# Interface swaps in a nanobody designed against ComD

The target is ComD, the histidine kinase of the Streptococcus competence regulon; the sequence may cover only one domain.

Target sequence: MDQLTNPILASFLSNRIVGTRSAHIDITINISPKFGEVPLSDLDLYQLLQTSDKAVLKHLRPDTKIHSSYLQMDHSQLFVVELPVLTDSVSKDKELNDLVKTLPNVDYRVGFHEGYLIQIIEVFEPGY

Starting nanobody (VHH): EVQLVESGGGLVQAGGSLRLSCVASGITFSDYGMAWYRQPPGNERDWVATILGDYTYYADSVKGRFTVSRDNAKNTLYLQMNSLEPEDTATYYCWDGYSDIWGQGTLVTVSS

Predicted structure:
């Protein structure tokens, strides 16, 4: 938030906070230092983040806490979502996976570790 | 309240090794993403390594020489630094991505 300069991303986060409070969803959001420009069009970025949220909502239970982090790597940014889940059998969301397949500089991973689903979207700089 | 304390820094000759530790206290250490950053003298804080569950990520400048790991039972994040170079001289900080809290830092000085 303090370090975030992309106005589309800032607007998305603001709307997300308001929407989750209205739905009684508890979410925390942290952004790493020097989080830079995301090399996606504004439309692709918004669609990617919105579809990412839809993918995790199917795992929500009442009073679930969701943690999001936006992390700057040397040649990419990570959009990470972590939330508790009742099963250790987690798989990629079909809609999100299909969207990511249309974006040549985007990778999508999902994992399970110690009771948490970990969803990672990585957006690479061109040429990486 | 999460508090992070780094340790293990010191003076080492080029080519040497150090292992840094970052101990989390105040809550039970969970599987949230954590990272190491470093601030070289007179420079900005730079990203070094990140661990997210079983996934690890490294800056190009340290890839192959540094290894990030964690032991959740001990609430501890580690950075194994091998083949140290004078350019690795910096104050090293751990960062807890969940609480957005920084440790106080541990100084690493690599002499040529």
């Amino acid at each position: 938030m303090d370090q975030l300069t992309n106005p589309i991303l800032a607007s998305f986060l603001s709307n997300r906070i308001v929407g989750t409070r209205s739905a009684h969803i508890d979410i925390t959001i942290n952004i790493s230092p020097k989080f830079g420009e995301v090399p996606l069009s504004d439309l692709d970025l918004y669609q990617l983040l919105q579809t990412s949220d839809k993918a995790v909502l199917k795992h929500l239970r009442p009073d679930t806490k969701i943690h999001s982090s936006y992390l700057q790597m040397d040649h990419s940014q990570l959009f990470v979502v972590e939330l508790p889940v009742l099963t250790d059998s987690v798989s990629k969301d079909k809609e999100l996976n299909d969207l990511v397949k249309t974006l040549p500089n985007v990778d999508y991973r999902v994992g399970f570790h110690e009771g948490y689903l970990i969803q990672i979207i990585e957006v690479f700089e061109p040429g990486y | 309240e999460v508090q992070l304390v780094e340790s293990g820094g010191g003076l080492v000759q080029a080519g040497g090794s150090l292992r840094l530790s970052c101990v989390a206290s105040g809550i039970t250490f969970s599987d949230y993403g954590m990272a190491w950053y470093r601030q070289p003298p007179g420079n900005e804080r730079d990203w070094v390594a990140t661990i997210l569950g079983d996934y690890t990520y490294y800056a190009d400048s340290v890839k192959g020489r540094f290894t990030v790991s964690r032991d959740n039972a001990k609430n501890t994040l580690y950075l194994q630094m091998n083949s140290l170079e004078p350019e690795d001289t910096a104050t090293y900080y751990c960062w807890d991505g969940y609480s957005d809290i920084w440790g106080q830092g541990t100084l690493v000085t690599v002499s040529s």

The site is a face of beta strands, with hydrophobic target residues Leu71, Leu78, Val80 and Ile120 alongside polar Asn30, His67, Glu82 and Arg109. Target loops contribute Pro33, Lys34, Met73, Asp74 and Glu114. Numbering is sequential along each chain and follows no antibody scheme.

All structures and binding outcomes here are computed, and none is measured. Each round applies swaps to the working design, the best binder so far, and is judged against it.

## CDR2 and its neighboring loops

In round 1, the variant with Gly53 to Ser and Tyr57 to His is predicted to be a much weaker binder than the start. Tyr57 originally rests against target Met73 and Leu78 and hydrogen-bonds to target Arg109, while Gly53 grazes target His113 and Ile118. The variant cannot be placed reliably. The smaller, more polar histidine may cover the hydrophobic patch poorly, though serine could share the blame.

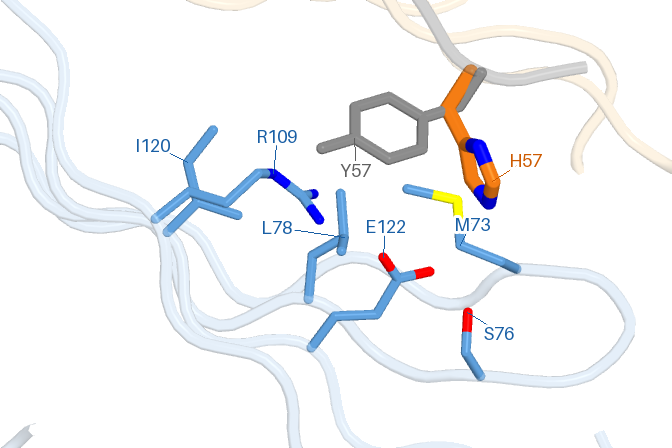
Tyr57 to His near target Met73, Leu78 and Arg109, with the old side chain gray, the new one orange and target residues blue. Each close-up shows one of several predicted models, with close polar atoms joined by dashes; some don't hold up in repeat predictions, and the text doesn't count them.

In round 2, the predicted effect of Gly33 to Ser and Ser99 to Asp on binding is an improvement. Gly33 only skims target Glu82, whereas the serine hydroxyl hydrogen-bonds to target Ser69. Binder position 99 stays marginal to target Asn30, so the new bond is a plausible but unproven cause. Both swaps enter the working design.

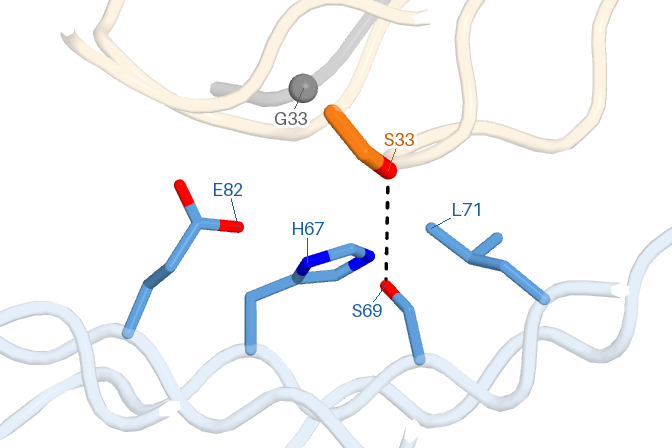
Gly33 to Ser beside target Ser69 and Glu82.

Under Tyr57 to Asp and Asp99 to Asn in round 3, modelled affinity falls sharply. The ring covering target Met73 and Leu78 gives way to a carboxylate near target Glu122, probably adding repulsion to the loss of packing. Asn99, like the aspartate, hardly reaches target Asn30.

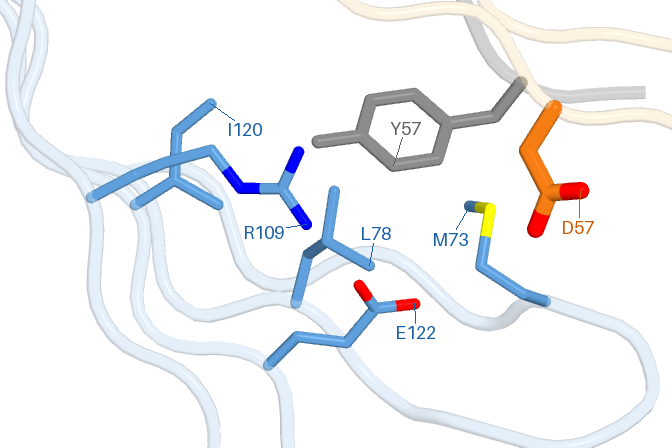
Tyr57 to Asp with target Met73, Leu78 and Glu122.

In round 4, Asp54 to Glu with Tyr57 to Asp is predicted to be highly detrimental to binding. Asp54 had contacted and hydrogen-bonded to target His113, but the variant has no dependable pose to compare. A second large loss with Asp57 points toward that shared swap.

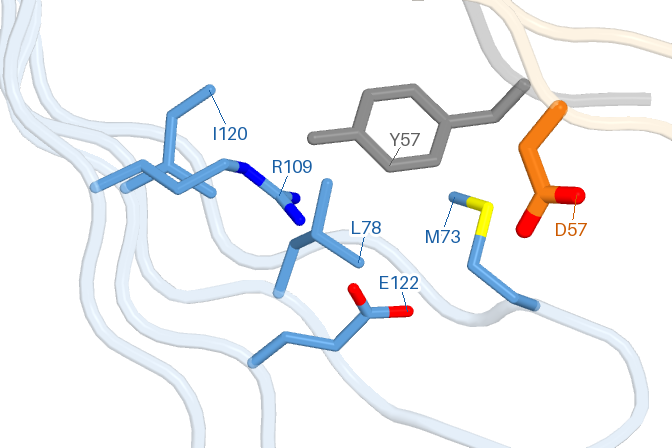
Tyr57 to Asp among target Leu78, Arg109, Ile120 and Glu122.

## CDR3 and CDR2 across the strands

The round 5 variant, with Tyr32 to His, Asp54 to Arg and Tyr98 to Trp, is computed to be the stronger binder. Tyr98 lay against target Thr28 and His67. Trp98 covers target His67, Glu82 and Tyr116, hydrogen-bonds to that glutamate and keeps a backbone bond to target Asn30. It thus takes over the surface Tyr32 held, while His32 makes no lasting contact and Arg54 gives up the bond to target His113. The broad indole, with its NH donor, may outweigh those losses. All three swaps are carried forward.

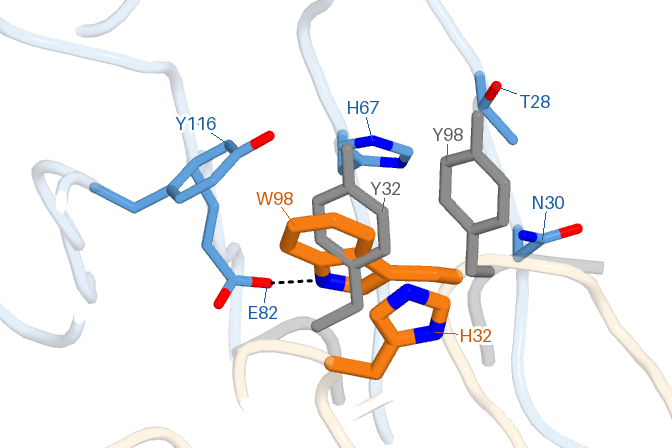
Tyr98 to Trp and Tyr32 to His around target His67, Glu82 and Tyr116.

In round 6, the modelled effect of Thr50 to Ile and Asp100 to Arg on binding is neutral. Glancing contacts become fuller ones, Ile50 with target Leu71 and Met73, and Arg100 with target Thr28 and Asn30. Hydrogen bonds to target Lys34, Arg109 and Glu114 disappear elsewhere, perhaps cancelling the gain. Neither swap is kept.

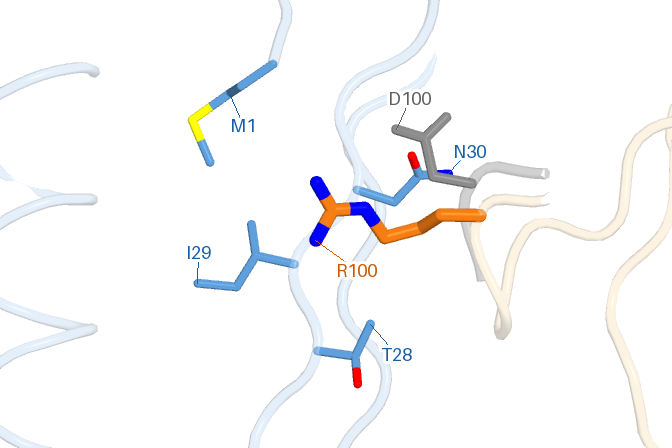
Asp100 to Arg beside target Thr28 and Asn30.

Under Tyr57 to Thr and Trp98 to Tyr in round 7, predicted affinity drops steeply. No trustworthy complex emerges. Threonine is probably too short to span target Met73 and Leu78. Removing the indole may also uncover target Glu82 and Tyr116, now that binder Tyr32 is gone.

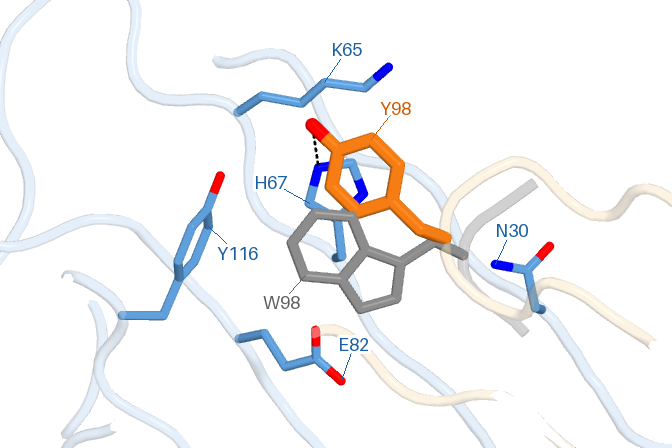
Trp98 to Tyr near target His67, Glu82 and Tyr116.

In round 8, Ala59 to Phe with Asp100 to Gly is expected to harm binding severely. Phe59 leans on target Asp74, which alanine scarcely reached, and binder position 100 remains at the fringe of target Asn30. These contacts do not explain the loss.

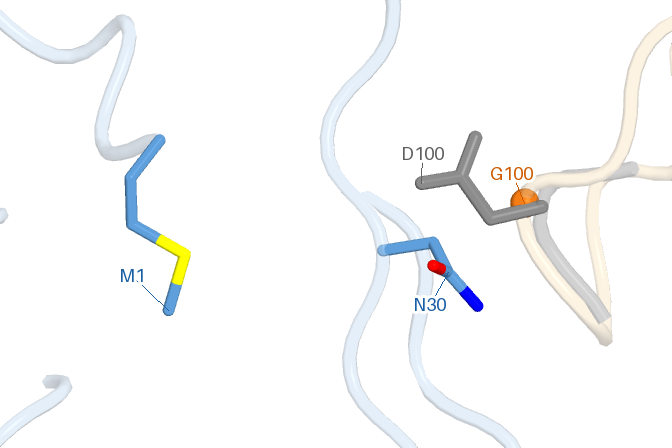
Asp100 to Gly with target Met1 and Asn30.

## Around the hydrophobic center

The round 9 variant, with Leu52 to Gly and Asp100 to Glu, is predicted to be by far the weaker binder. Leu52 had nestled against target Leu71 and Ile120, while Asp100 was peripheral. The new pose is uncertain, but glycine plausibly leaves a hydrophobic gap and loosens CDR2.

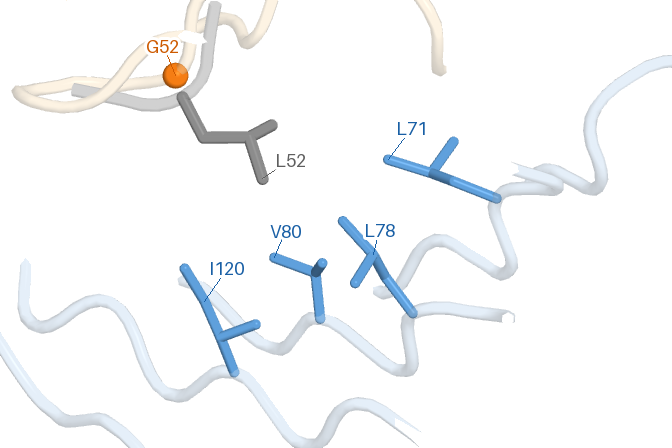
Leu52 to Gly, laid onto the earlier design's pose, with target Leu71, Val80 and Ile120.

In round 10, the computed effect of Tyr55 to Phe and Ala59 to Leu on binding is neutral. Phe55 retains the contacts with target Arg109 and Ile120 and adds target Gly111, suggesting that the hydroxyl is dispensable. Leu59 meets target Asp74 more fully than alanine does. The working design is unchanged.

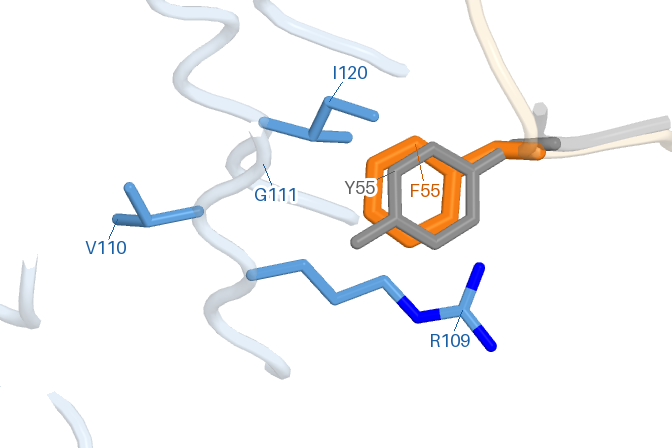
Tyr55 to Phe beside target Arg109, Gly111 and Ile120.

Under Ser33 to Gly, Leu52 to Phe and Arg54 to Leu in round 11, expected affinity goes far down. Gly33 loses a faint contact with target Ser69, and Leu54 settles against target His113. Phe52 keeps target Leu71 but trades Ile120 for Val80 and Glu82. Binder Tyr57 and Trp98 lose their hydrogen bonds to target Arg109 and Glu82, so the added packing may come at the expense of polar pairing.

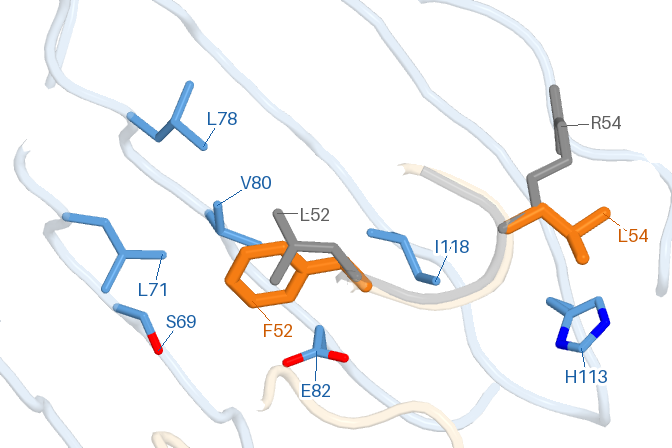
Leu52 to Phe and Arg54 to Leu among target Leu71, Val80, Glu82 and His113.

In round 12, the combination of Thr50 to Glu, Tyr55 to Met and Tyr57 to Ile is predicted to be very damaging to binding. The variant finds no convincing placement. It removes the rings covering target Met73, Leu78, Arg109 and Ile120 and may put a charge beside nonpolar target Leu71; any of these changes could contribute.

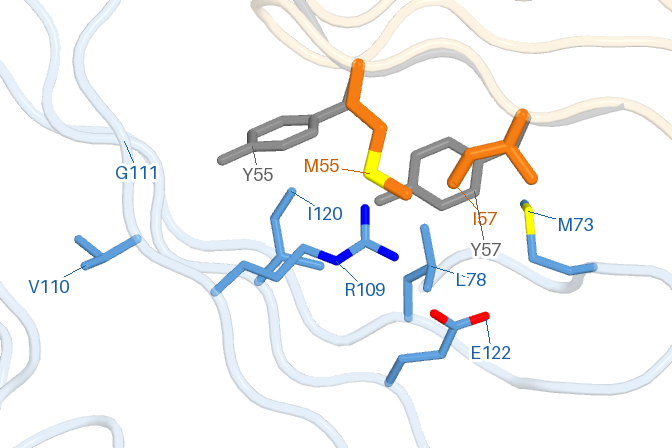
Tyr55 to Met and Tyr57 to Ile, laid onto the earlier design's pose, with target Met73, Leu78, Arg109 and Ile120.

## The target's His113 to Tyr116 edge

The round 13 variant, with Asp31 to Tyr and Arg54 to Tyr, is modelled as neither a stronger nor a weaker binder. Tyr31 sits against target Tyr116 as aspartate did, and Tyr54 engages target His113 more fully than arginine. Extra aromatic surface seems to offer little here, and neither swap is retained.

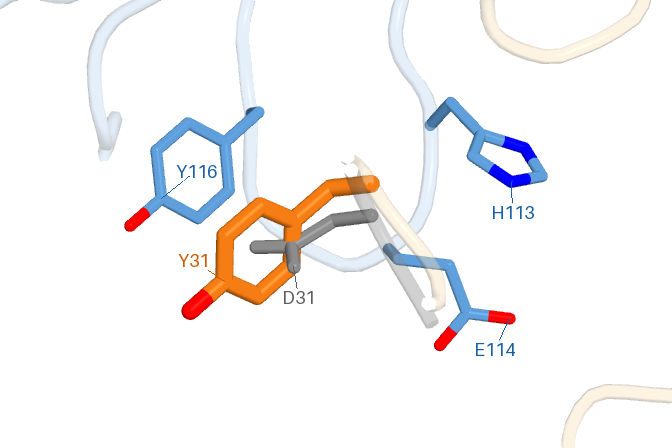
Asp31 to Tyr near target His113, Glu114 and Tyr116.

In round 14, the predicted effect of Asp31 to Thr and Leu52 to Tyr on binding is a large reduction. Thr31 loses target Tyr116 and only brushes target Glu114. Tyr52, like Phe52 earlier, shifts from target Ile120 toward Val80 and Glu82, suggesting that a bulky ring fits less well than leucine.

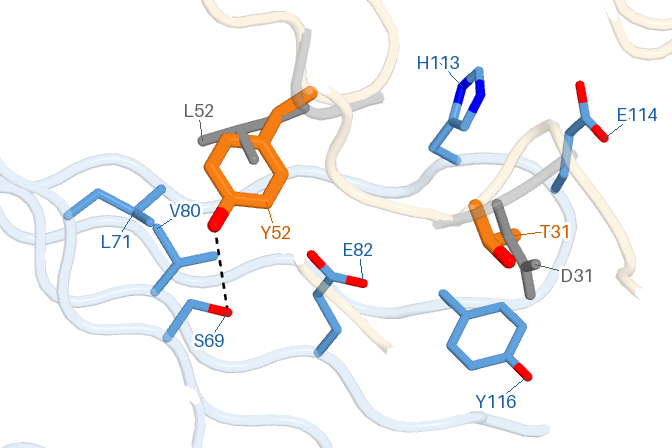
Leu52 to Tyr and Asp31 to Thr with target Leu71, Val80, Glu82 and Tyr116.

Under Gly53 to Lys and Trp95 to Tyr in round 15, computed affinity declines greatly. Unlike glycine, Lys53 forms a salt bridge with target Glu82 and lies along target His113, Tyr116 and Ile118. However, Tyr95 loses the tryptophan's packing against target Ser32 and Leu71, and binder Trp98 loses its backbone bond to target Asn30. Either the smaller ring or crowding by lysine could outweigh the salt bridge.

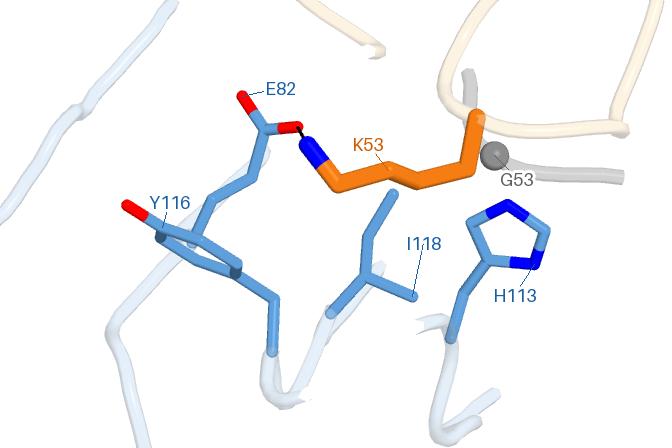
Gly53 to Lys among target Glu82, His113, Tyr116 and Ile118.

In round 16, Phe29 to Ile with Asp31 to Glu is predicted to benefit binding. Binder position 29 has no persistent target contact before or after, and Glu31 rests on target Tyr116 just as Asp31 did. The contacts leave the gain unexplained. Both swaps join the working design.

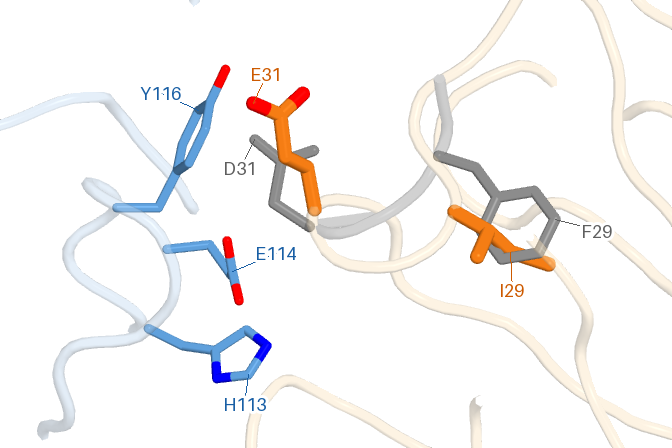
Asp31 to Glu and Phe29 to Ile with target His113, Glu114 and Tyr116.

The round 17 variant, with Ser30 to Ile, Ser33 to Tyr and Asp100 to Pro, is expected to be a much weaker binder. Ile30 loses a backbone bond to target His113. Tyr33 exchanges serine's hydrogen bond to target Glu82 for bonds to target Asn30 and Ser69. Its ring presses on that glutamate while binder Trp98 loses hold of it, suggesting competition for space. Pro100 remains peripheral but may constrain CDR3.

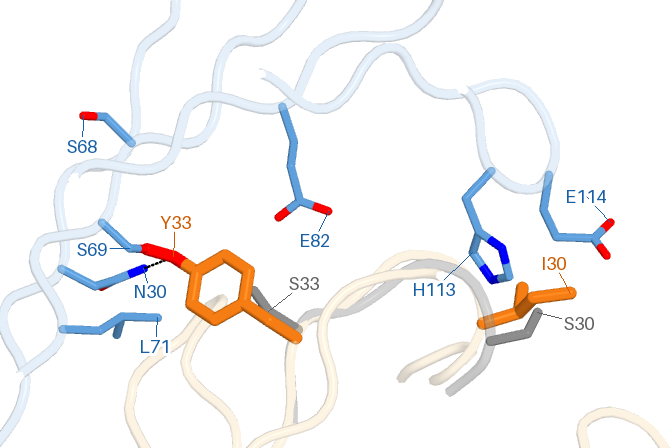
Ser33 to Tyr and Ser30 to Ile near target Asn30, Ser69, Glu82 and His113.

## The whole interface

The best design comes from round 16 and is predicted to bind far better than the start. It carries Phe29 to Ile, Asp31 to Glu, Tyr32 to His, Gly33 to Ser, Asp54 to Arg, Tyr98 to Trp and Ser99 to Asp.

Final sequence: EVQLVESGGGLVQAGGSLRLSCVASGITISEHSMAWYRQPPGNERDWVATILGRYTYYADSVKGRFTVSRDNAKNTLYLQMNSLEPEDTATYYCWDGWDDIWGQGTLVTVSS

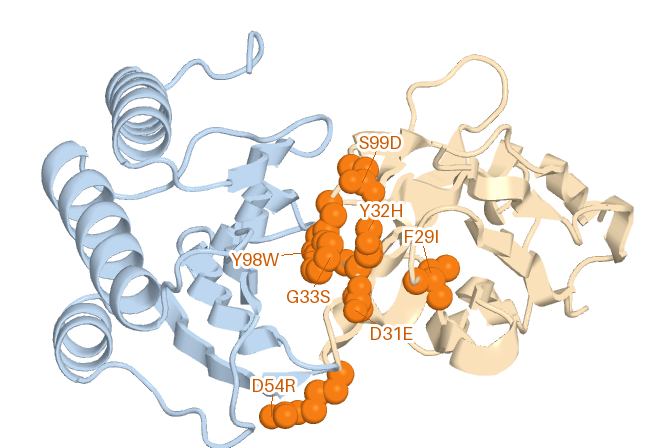
The final complex, with the target pale blue, the binder pale orange and side chains that differ from the start as orange spheres.

The predictions favor a binder whose CDR2 covers the hydrophobic center: Tyr57 on target Met73 and Leu78, aliphatic Leu52 on target Leu71, and either Tyr55 or Phe55 on target Arg109 and Ile120. Nearby, they favor broad Trp98 and small, polar Ser33, both hydrogen-bonded to target Glu82, with Glu31 on target Tyr116 and Trp95 on target Ser32 and Leu71. The framework supplies further contacts that no swap tests, including Tyr37 and Trp102 on target Pro33, Trp47 on target Met73, and acidic Glu44 and Asp46 paired with target Lys34.

The predictions disfavor binders that replace Tyr57, Gly53 or Trp95, put glycine or a ring at position 52, or put a bulky ring at position 33. Because swaps always come in combination, each preference is an inference. Overall, added contacts alone do not raise predicted affinity, particularly when they displace existing packing or hydrogen bonds.